# Substitutions in a minibinder against a STAS/SEC14 domain-containing protein

The target was a STAS/SEC14 domain-containing protein from a Betaproteobacteria bacterium.

Target sequence: MYKITAEPGYLRAELFERETIEETRAFLDAVIRNNAHHRRSRVLILVRASKSIFQVVAHGLMECFQELATMKPGQIALVGDTRDLVLSHEYIEVIARQRGLNVRSFRDEARALAWLQDRRHPNERRQHSERRQQDRRASLEGRQSAR

Starting binder: QEEDIEFTEEELREFEEMERMQAEMEARAERIAAANGGSGRGALLALIIFIQFLPPSYIRYRFRKMRAAAR

Predicted structure:
Amino acid sequence: MYKITAEPGYLRAELFERETIEETRAFLDAVIRNNAHHRRSRVLILVRASKSIFQVVAHGLMECFQELATMKPGQIALVGDTRDLVLSHEYIEVIARQRGLNVRSFRDEARALAWLQDRRHPNERRQHSERRQQDRRASLEGRQSAR
Amino acid sequence: QEEDIEFTEEELREFEEMERMQAEMEARAERIAAANGGSGRGALLALIIFIQFLPPSYIRYRFRKMRAAAR
Repeated sequence: MYKITAEPGYLRAELFERETIEETRAFLDAVIRNNAHHRRSRVLILVRASKSIFQVVAHGLMECFQELATMKPGQIALVGDTRDLVLSHEYIEVIARQRGLNVRSFRDEARALAWLQDRRHPNERRQHSERRQQDRRASLEGRQSAR
Repeated sequence: QEEDIEFTEEELREFEEMERMQAEMEARAERIAAANGGSGRGALLALIIFIQFLPPSYIRYRFRKMRAAAR
């Protein structure tokens, strides 16, 4: 079960339970349609209590991924409050950092929104010596922005 | 090294399949990036969403391998 909302300035995608591959396809299709229409570069992904469903992952899911290739997200915030979700999101951060994707995990939505709406982030990546901004972003978010 | 051999043979077979699928999606994202002049961020979003559906036990297995390789 999922809910997708095009908010002012970001796409909000909420996953309540990950029960079926059909729900996963519907979620990805909705993300594609919302991106094609609203052109959001900032994405918030919230995961609530959910189950692992790898056994139901189907070949057709990979075909949807090619359509997603036209999206150009600048920032992706992941929200999850269980220990398992935090672990999964930490893994995603490692994978994303290796590929230059600006991903950050949070335990609550308010902090994620603050990060998504902060204009100092590498979402302006074209010009701001992105290496310094990446270092500042990681340090700042890890230390509560005390700088 | 630790005694974290807590995974059954069936789990390990499933994890290897999950690894294969993840590697294929990563390779697909890289091919799409190359075709689009290095802009494959949408394909990486798809990868992130795919990883959201993987079991926590697989994530622990991946971290264990990554930490062992970084030792």

All structures and outcomes below are model predictions, and none has been checked by experiment.

## 1. R28D + A46Y + F63L

R28D + A46Y + F63L underperformed the starting design in silico. Binder D28 lacked the arginine's hydrogen bond to the backbone of target M62, and on helix 3 the smaller L63 kept target Y91 but lost L87 and E90. On helix 2, Y46 added target L28, I32 and C64 to the alanine's contacts, but the binder moved, possibly to accommodate the ring.

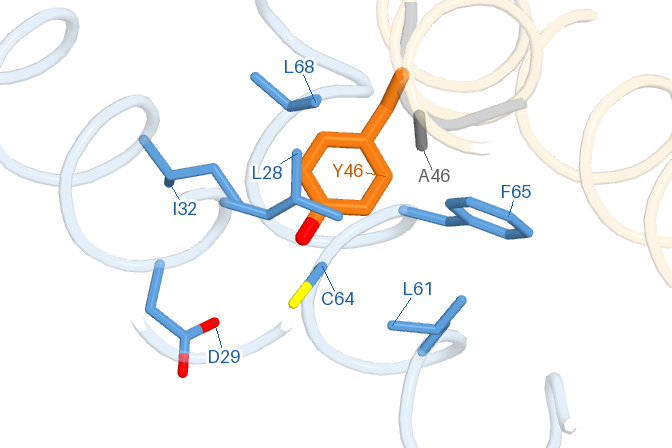
A46Y near target L28, I32, C64, F65 and L68, with the old side chain gray, the new one orange and target residues blue. In every panel, a dashed line is a polar contact in that particular model; the text goes by what most predictions agree on, which may be fewer bonds.

## 2. E14D + G42E + I48L

The predicted effect of E14D + G42E + I48L was negative. Binder G42, early in helix 2, had formed a backbone hydrogen bond with target M71. Glutamate replaced it with contacts along target A69 to K72, and the binder shifted, suggesting little room for a side chain there. Binder L48 still met target I92, while D14 lost a marginal contact with target F54.

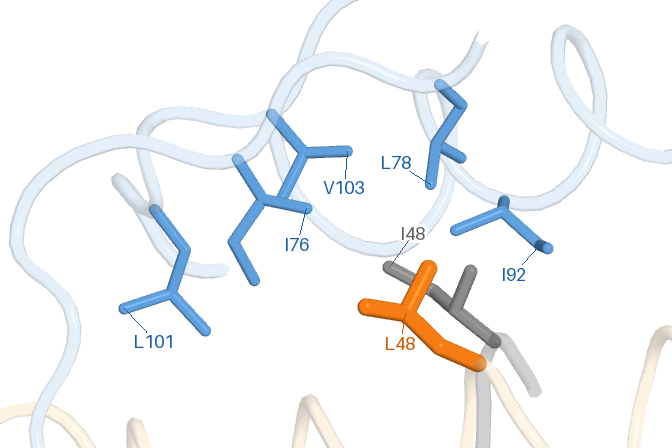
I48L with target I76, L78, I92, L101 and V103.

## 3. M25A + S39G + A46L

M25A + S39G + A46L also underperformed in silico. On helix 1, binder M25 had lain against target M62 and F65, whereas alanine only grazed M62. Binder L46 kept target F65 but lost L68 despite its greater size, and loop residue G39 gave up a faint contact with target K72. The binder moved, and reduced hydrophobic contact may explain the result.

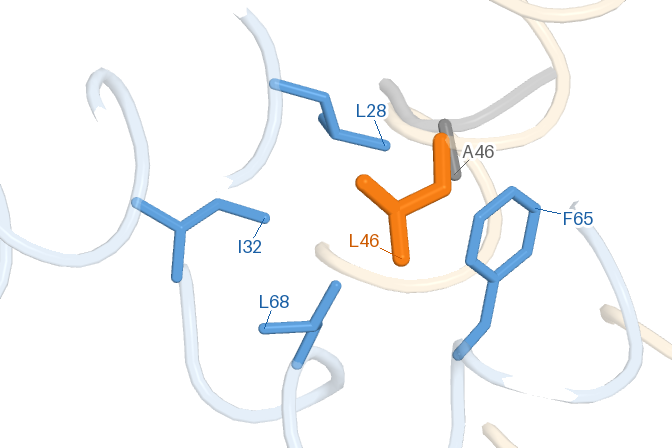
A46L with target L28, I32, F65 and L68.

## 4. E30D + N36S + L44I

E30D + N36S + L44I outperformed the starting design in silico and became the running best. Binder D30 formed a salt bridge with target R99, which the glutamate had only brushed. On helix 2, I44 retained target R99 and L101 and added A96, perhaps because its branching fitted better. Binder S36 lost a marginal contact with target A69. The individual contributions were not separated.

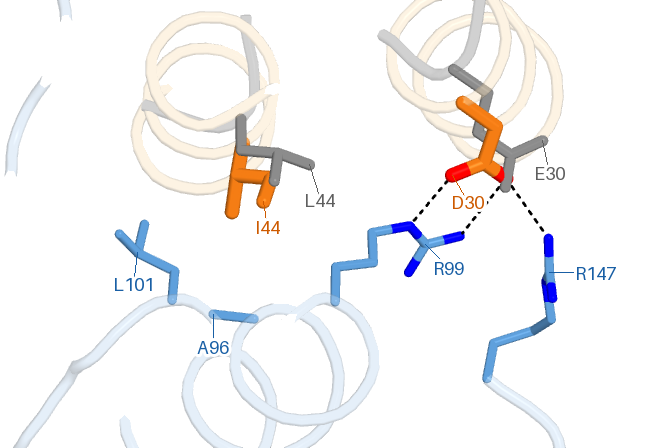
L44I and E30D with target A96, R99 and L101.

## 5. M25V + F53W

For M25V + F53W, the predicted effect relative to the running best was negative. Binder V25 reached only target M62, where methionine had also met L61 and F65. As with alanine, a shorter side chain seemed unable to span this hydrophobic patch. At the end of helix 2, W53 kept target R18 and V57 and added E19, T24 and I53, yet the variant did not benefit overall.

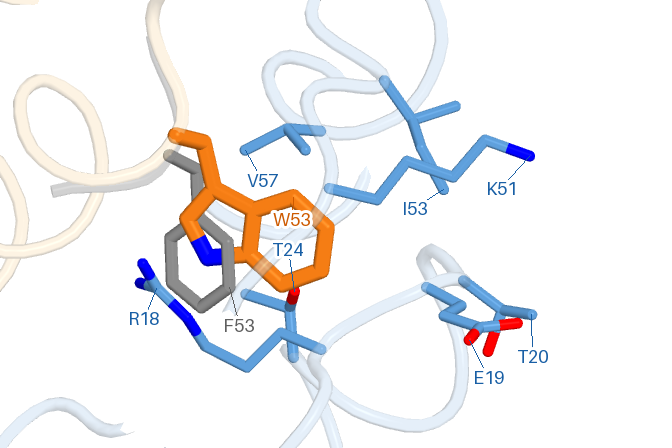
F53W with target R18, E19, T24, I53 and V57.

## 6. D30Y + I49F

D30Y + I49F outperformed the running best in silico and replaced it. In the middle of helix 2, binder I49 had touched target L28 and L61. Phenylalanine met target F27, L28, V31, I45, F65 and L68, a nonpolar pocket well suited to an aromatic ring. Binder Y30 gave up the salt bridge and only skimmed target R99. Pocket filling was therefore the likelier source of the gain, although I49F was not tested alone.

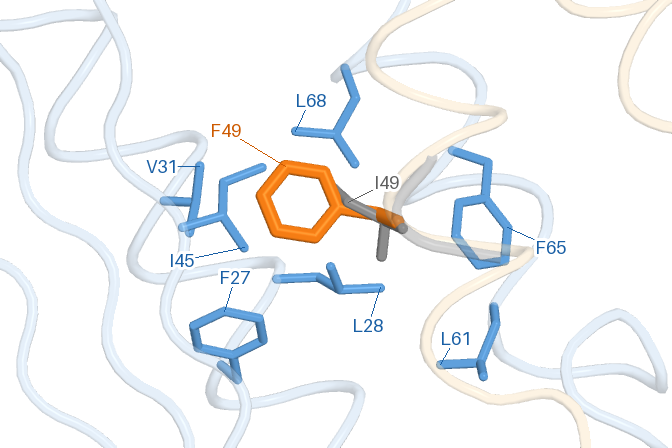
I49F with target F27, L28, V31, I45, L61, F65 and L68.

## 7. R28E + R41L + Q52E

R28E + R41L + Q52E had a strongly negative predicted effect. Binder Q52, on helix 2, had hydrogen-bonded to target H89 while touching V47 and I92. Glutamate kept the bond and formed a salt bridge with target R18, but lost both nonpolar neighbors. Binder E28 still met target M62, and L41 added target G74 to P73 and L101. The binder shifted, and its E26 and I44 no longer lay against target R99.

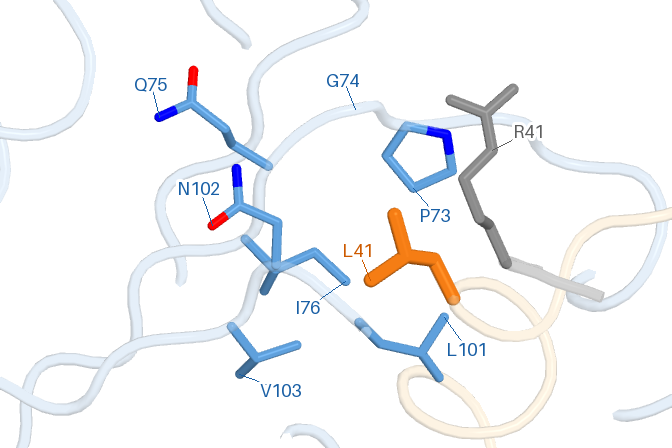
R41L with target P73, G74 and L101.

## 8. Q22E + Q52E

Q22E + Q52E underperformed by a wide margin in silico. Binder E22, on helix 1, preserved the hydrogen bond to target Y91. Binder E52 again traded target V47 and I92 for a salt bridge with R18, and the backbone bond between binder G42 and target M71 disappeared. Both E52 variants were consistent with a charge beside nonpolar residues costing more than the salt bridge returned.

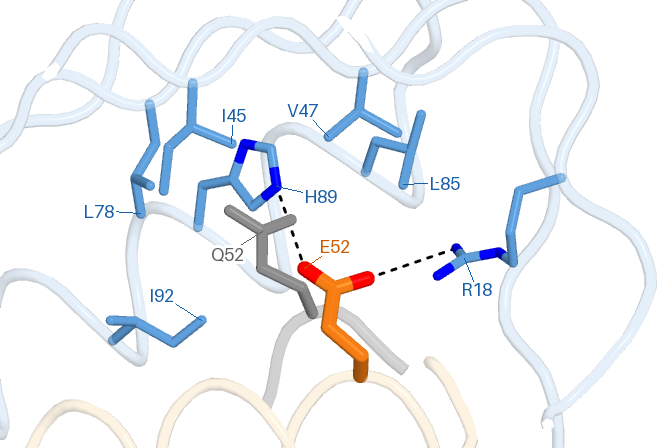
Q52E with target R18, V47, H89 and I92.

## 9. A29V + A70N

The predicted effect of A29V + A70N was negative. On helix 1, binder V29 rested against target F65 and A69, where alanine had only grazed A69. Position 70, on helix 3, stayed clear of the target. Binder M21 lost target V57 and binder L47 lost target I95. The local contacts did not explain the outcome, although valine and asparagine both favor helices less than alanine does.

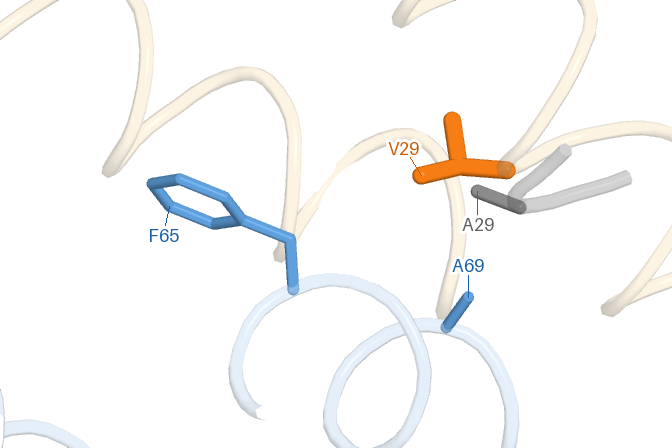
A29V with target F65 and A69.

## 10. R28E + F53N

R28E + F53N greatly underperformed the running best in silico. Binder F53 had been nested among target L15, R18, T24, F27, L28 and F65, with a backbone hydrogen bond to target I53. Asparagine instead touched target I21, and the backbone bond moved to Q55 as the binder repositioned. Binder E28 kept target M62 and added F65. Losing the aromatic anchor was probably the main cost.

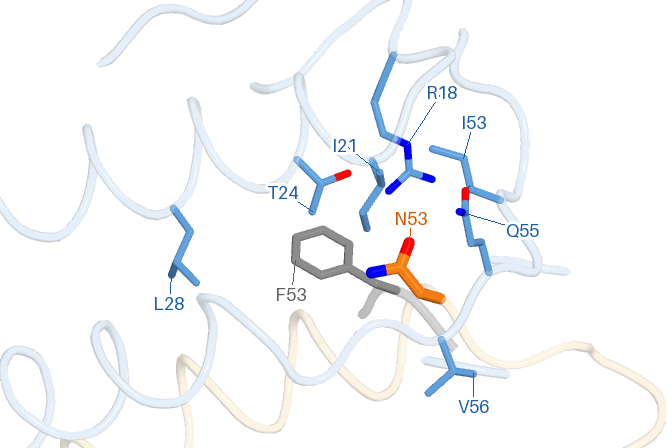
F53N with target R18, I21, T24, L28, I53 and Q55.

## 11. M21H + R62L

With M21H + R62L, the predicted effect was strongly negative. Binder M21, on helix 1, had made a hydrophobic contact with target V57, which the more polar histidine did not maintain. On helix 3, L62 still touched target Y91 but could not hydrogen-bond to it as arginine had. The binder moved, and its Q22 also lost a hydrogen bond to that tyrosine.

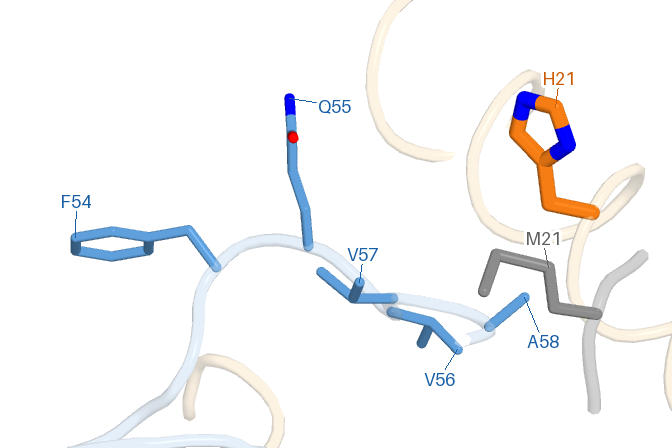
M21H with target F54, Q55, V56, V57 and A58.

## 12. M21A + Y30D + R41L

M21A + Y30D + R41L substantially underperformed in silico. Binder A21 no longer reached target V57. At the start of helix 2, L41 kept target P73 but exchanged L101 for N35, and the binder shifted, breaking the backbone bond from its G42 to target M71. Binder D30 restored the salt bridge with target R99, which evidently could not offset the other changes.

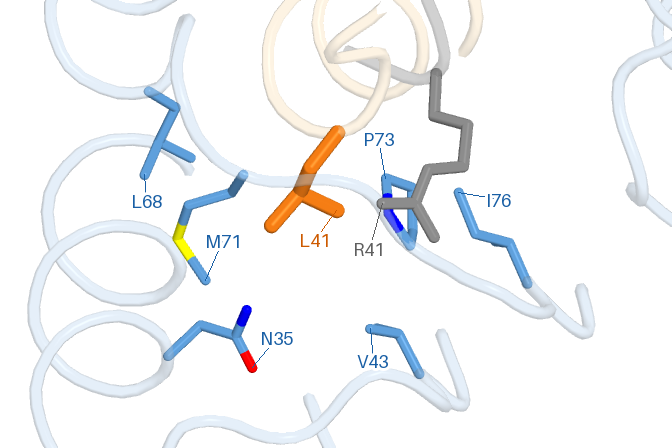
R41L with target N35, M71 and P73, the old binder being superimposed on the new pose.

## 13. R41W + I44F + L54H

The predicted effect of R41W + I44F + L54H was strongly negative. Binder W41 lost target P73, and F44 lost target A96 and R99, leaving both rings against L101. Loop residue H54 made only glancing contacts, as leucine had. The binder was displaced, suggesting that bulky rings fitted this end of helix 2 poorly.

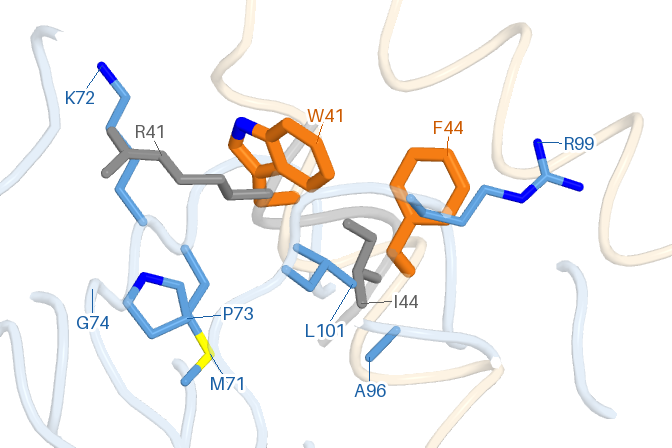
R41W and I44F with target P73, A96, R99 and L101.

## 14. A29Y + R41Y + A43W

In silico, A29Y + R41Y + A43W underperformed markedly. Binder Y41 retained target P73 and L101 and added a hydrogen bond to the backbone of N102. Binder Y29 found no stable partner, and W43 merely brushed target A69, so their bulk added little interface. Elsewhere, binder M21 lost target V57, and binder E26 and I44 ceased to lie against target R99. The contacts did not single out a cause.

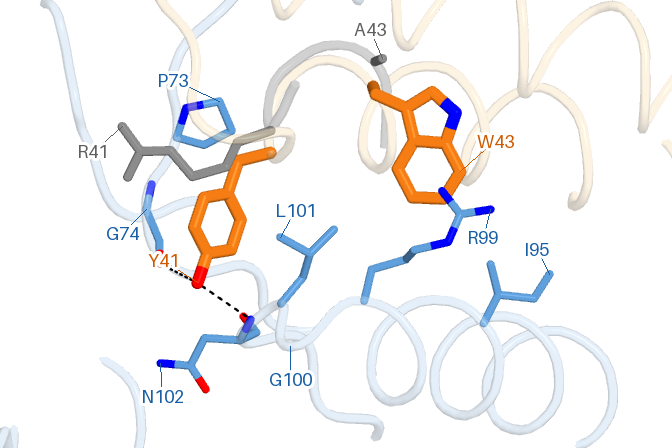
R41Y and A43W with target P73, R99, L101 and N102.

## 15. R41L + R60H

R41L + R60H had a negative predicted effect. On helix 3, binder H60 kept target L87 but lacked the arginine's salt bridge with target D84, as expected of a shorter, mostly neutral side chain. Binder L41 again swapped target L101 for N35, and its backbone hydrogen-bonded to target T70. The binder moved, and its G42 lost the bond to target M71.

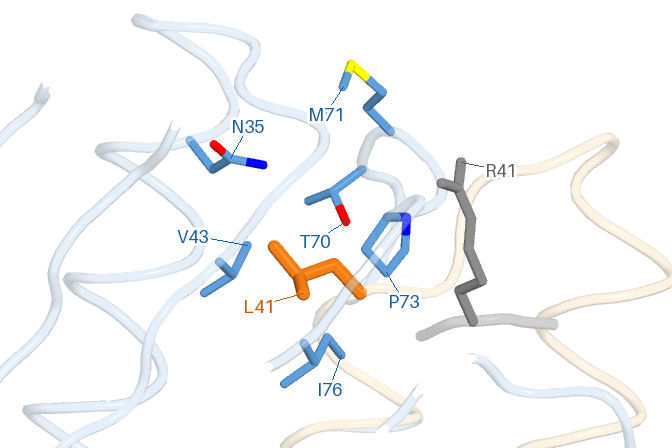
R41L with target N35, T70, M71 and P73, the old binder being superimposed on the new pose.

## 16. F50L + I59T

F50L + I59T underperformed severely in silico. Binder F50, on helix 2, had touched target V57 and F65, while I59, on helix 3, had lain against target L87, S88 and Y91. The binder adopted a different pose, with L50 off the target and T59 beside target Q98. Reducing hydrophobic bulk on both helices probably undermined the original arrangement.

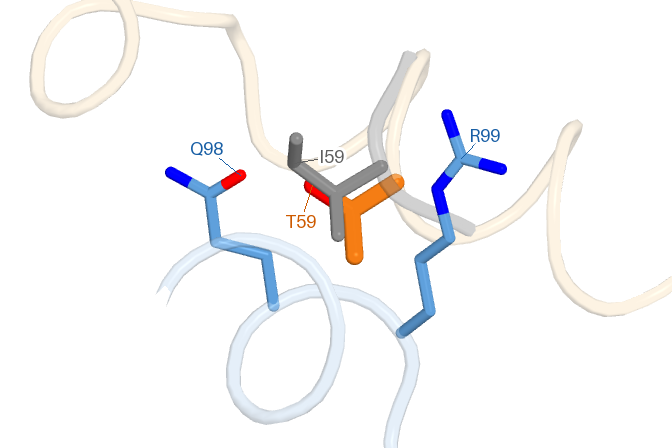
I59T with target Q98 and R99, the old binder being superimposed on the new pose.

## 17. L45K + Q52N + F53R

For L45K + Q52N + F53R, the predicted effect was strongly negative. Binder L45 had sat among target M71, P73 and I76, and F53 in a largely hydrophobic pocket, so both new charges replaced nonpolar anchors. This plausibly drove the binder into a different pose, where K45 met target L87, N52 hydrogen-bonded to target R97 instead of H89, and R53 had no lasting contact.

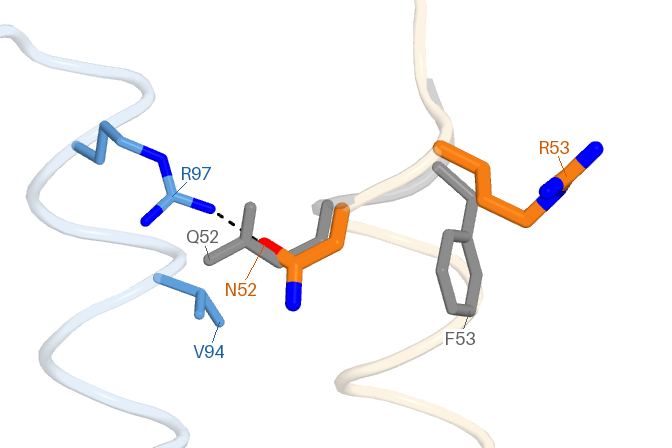
F53R and Q52N with target V94 and R97, the old binder being superimposed on the new pose.

## Final design and target preferences

Variant 6 was the best overall, carrying E30Y + N36S + L44I + I49F relative to the start. It greatly outperformed the starting design in silico, and its interface was predicted with confidence.

Final binder: QEEDIEFTEEELREFEEMERMQAEMEARAYRIAAASGGSGRGAILALIFFIQFLPPSYIRYRFRKMRAAAR

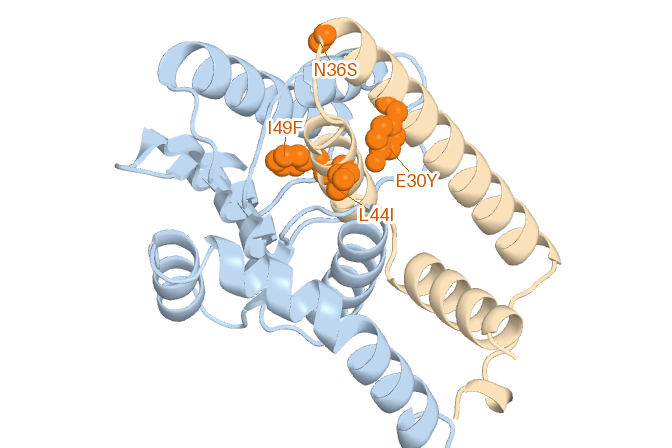
The final complex, with the target pale blue, the binder pale orange and side chains that differ from the start as orange spheres.

Because substitutions were always combined, preferences at single positions remained inferences. The predictions favored a hydrophobic binder helix 2, with phenylalanine at 49 in the pocket around target F27, V31 and L68, phenylalanines at 50 and 53, and aliphatic residues at 44, 45 and 48. They also favored small residues at binder 42 and 46, arginine at 41, and neutral glutamine at 52 to bond with target H89.

On the flanking helices, the predictions favored long nonpolar M21 and M25 against target V57, M62 and F65, and I59 and F63 against target L87 and Y91. Binder R60 paired with target D84, and binder R62 bonded to target Y91, whereas a salt bridge from binder position 30 appeared dispensable. The changes to avoid, by these predictions, were shrinking the hydrophobic anchors, introducing charge at binder 45, 52 or 53, placing acids at 28, and adding bulky rings near the start of helix 2.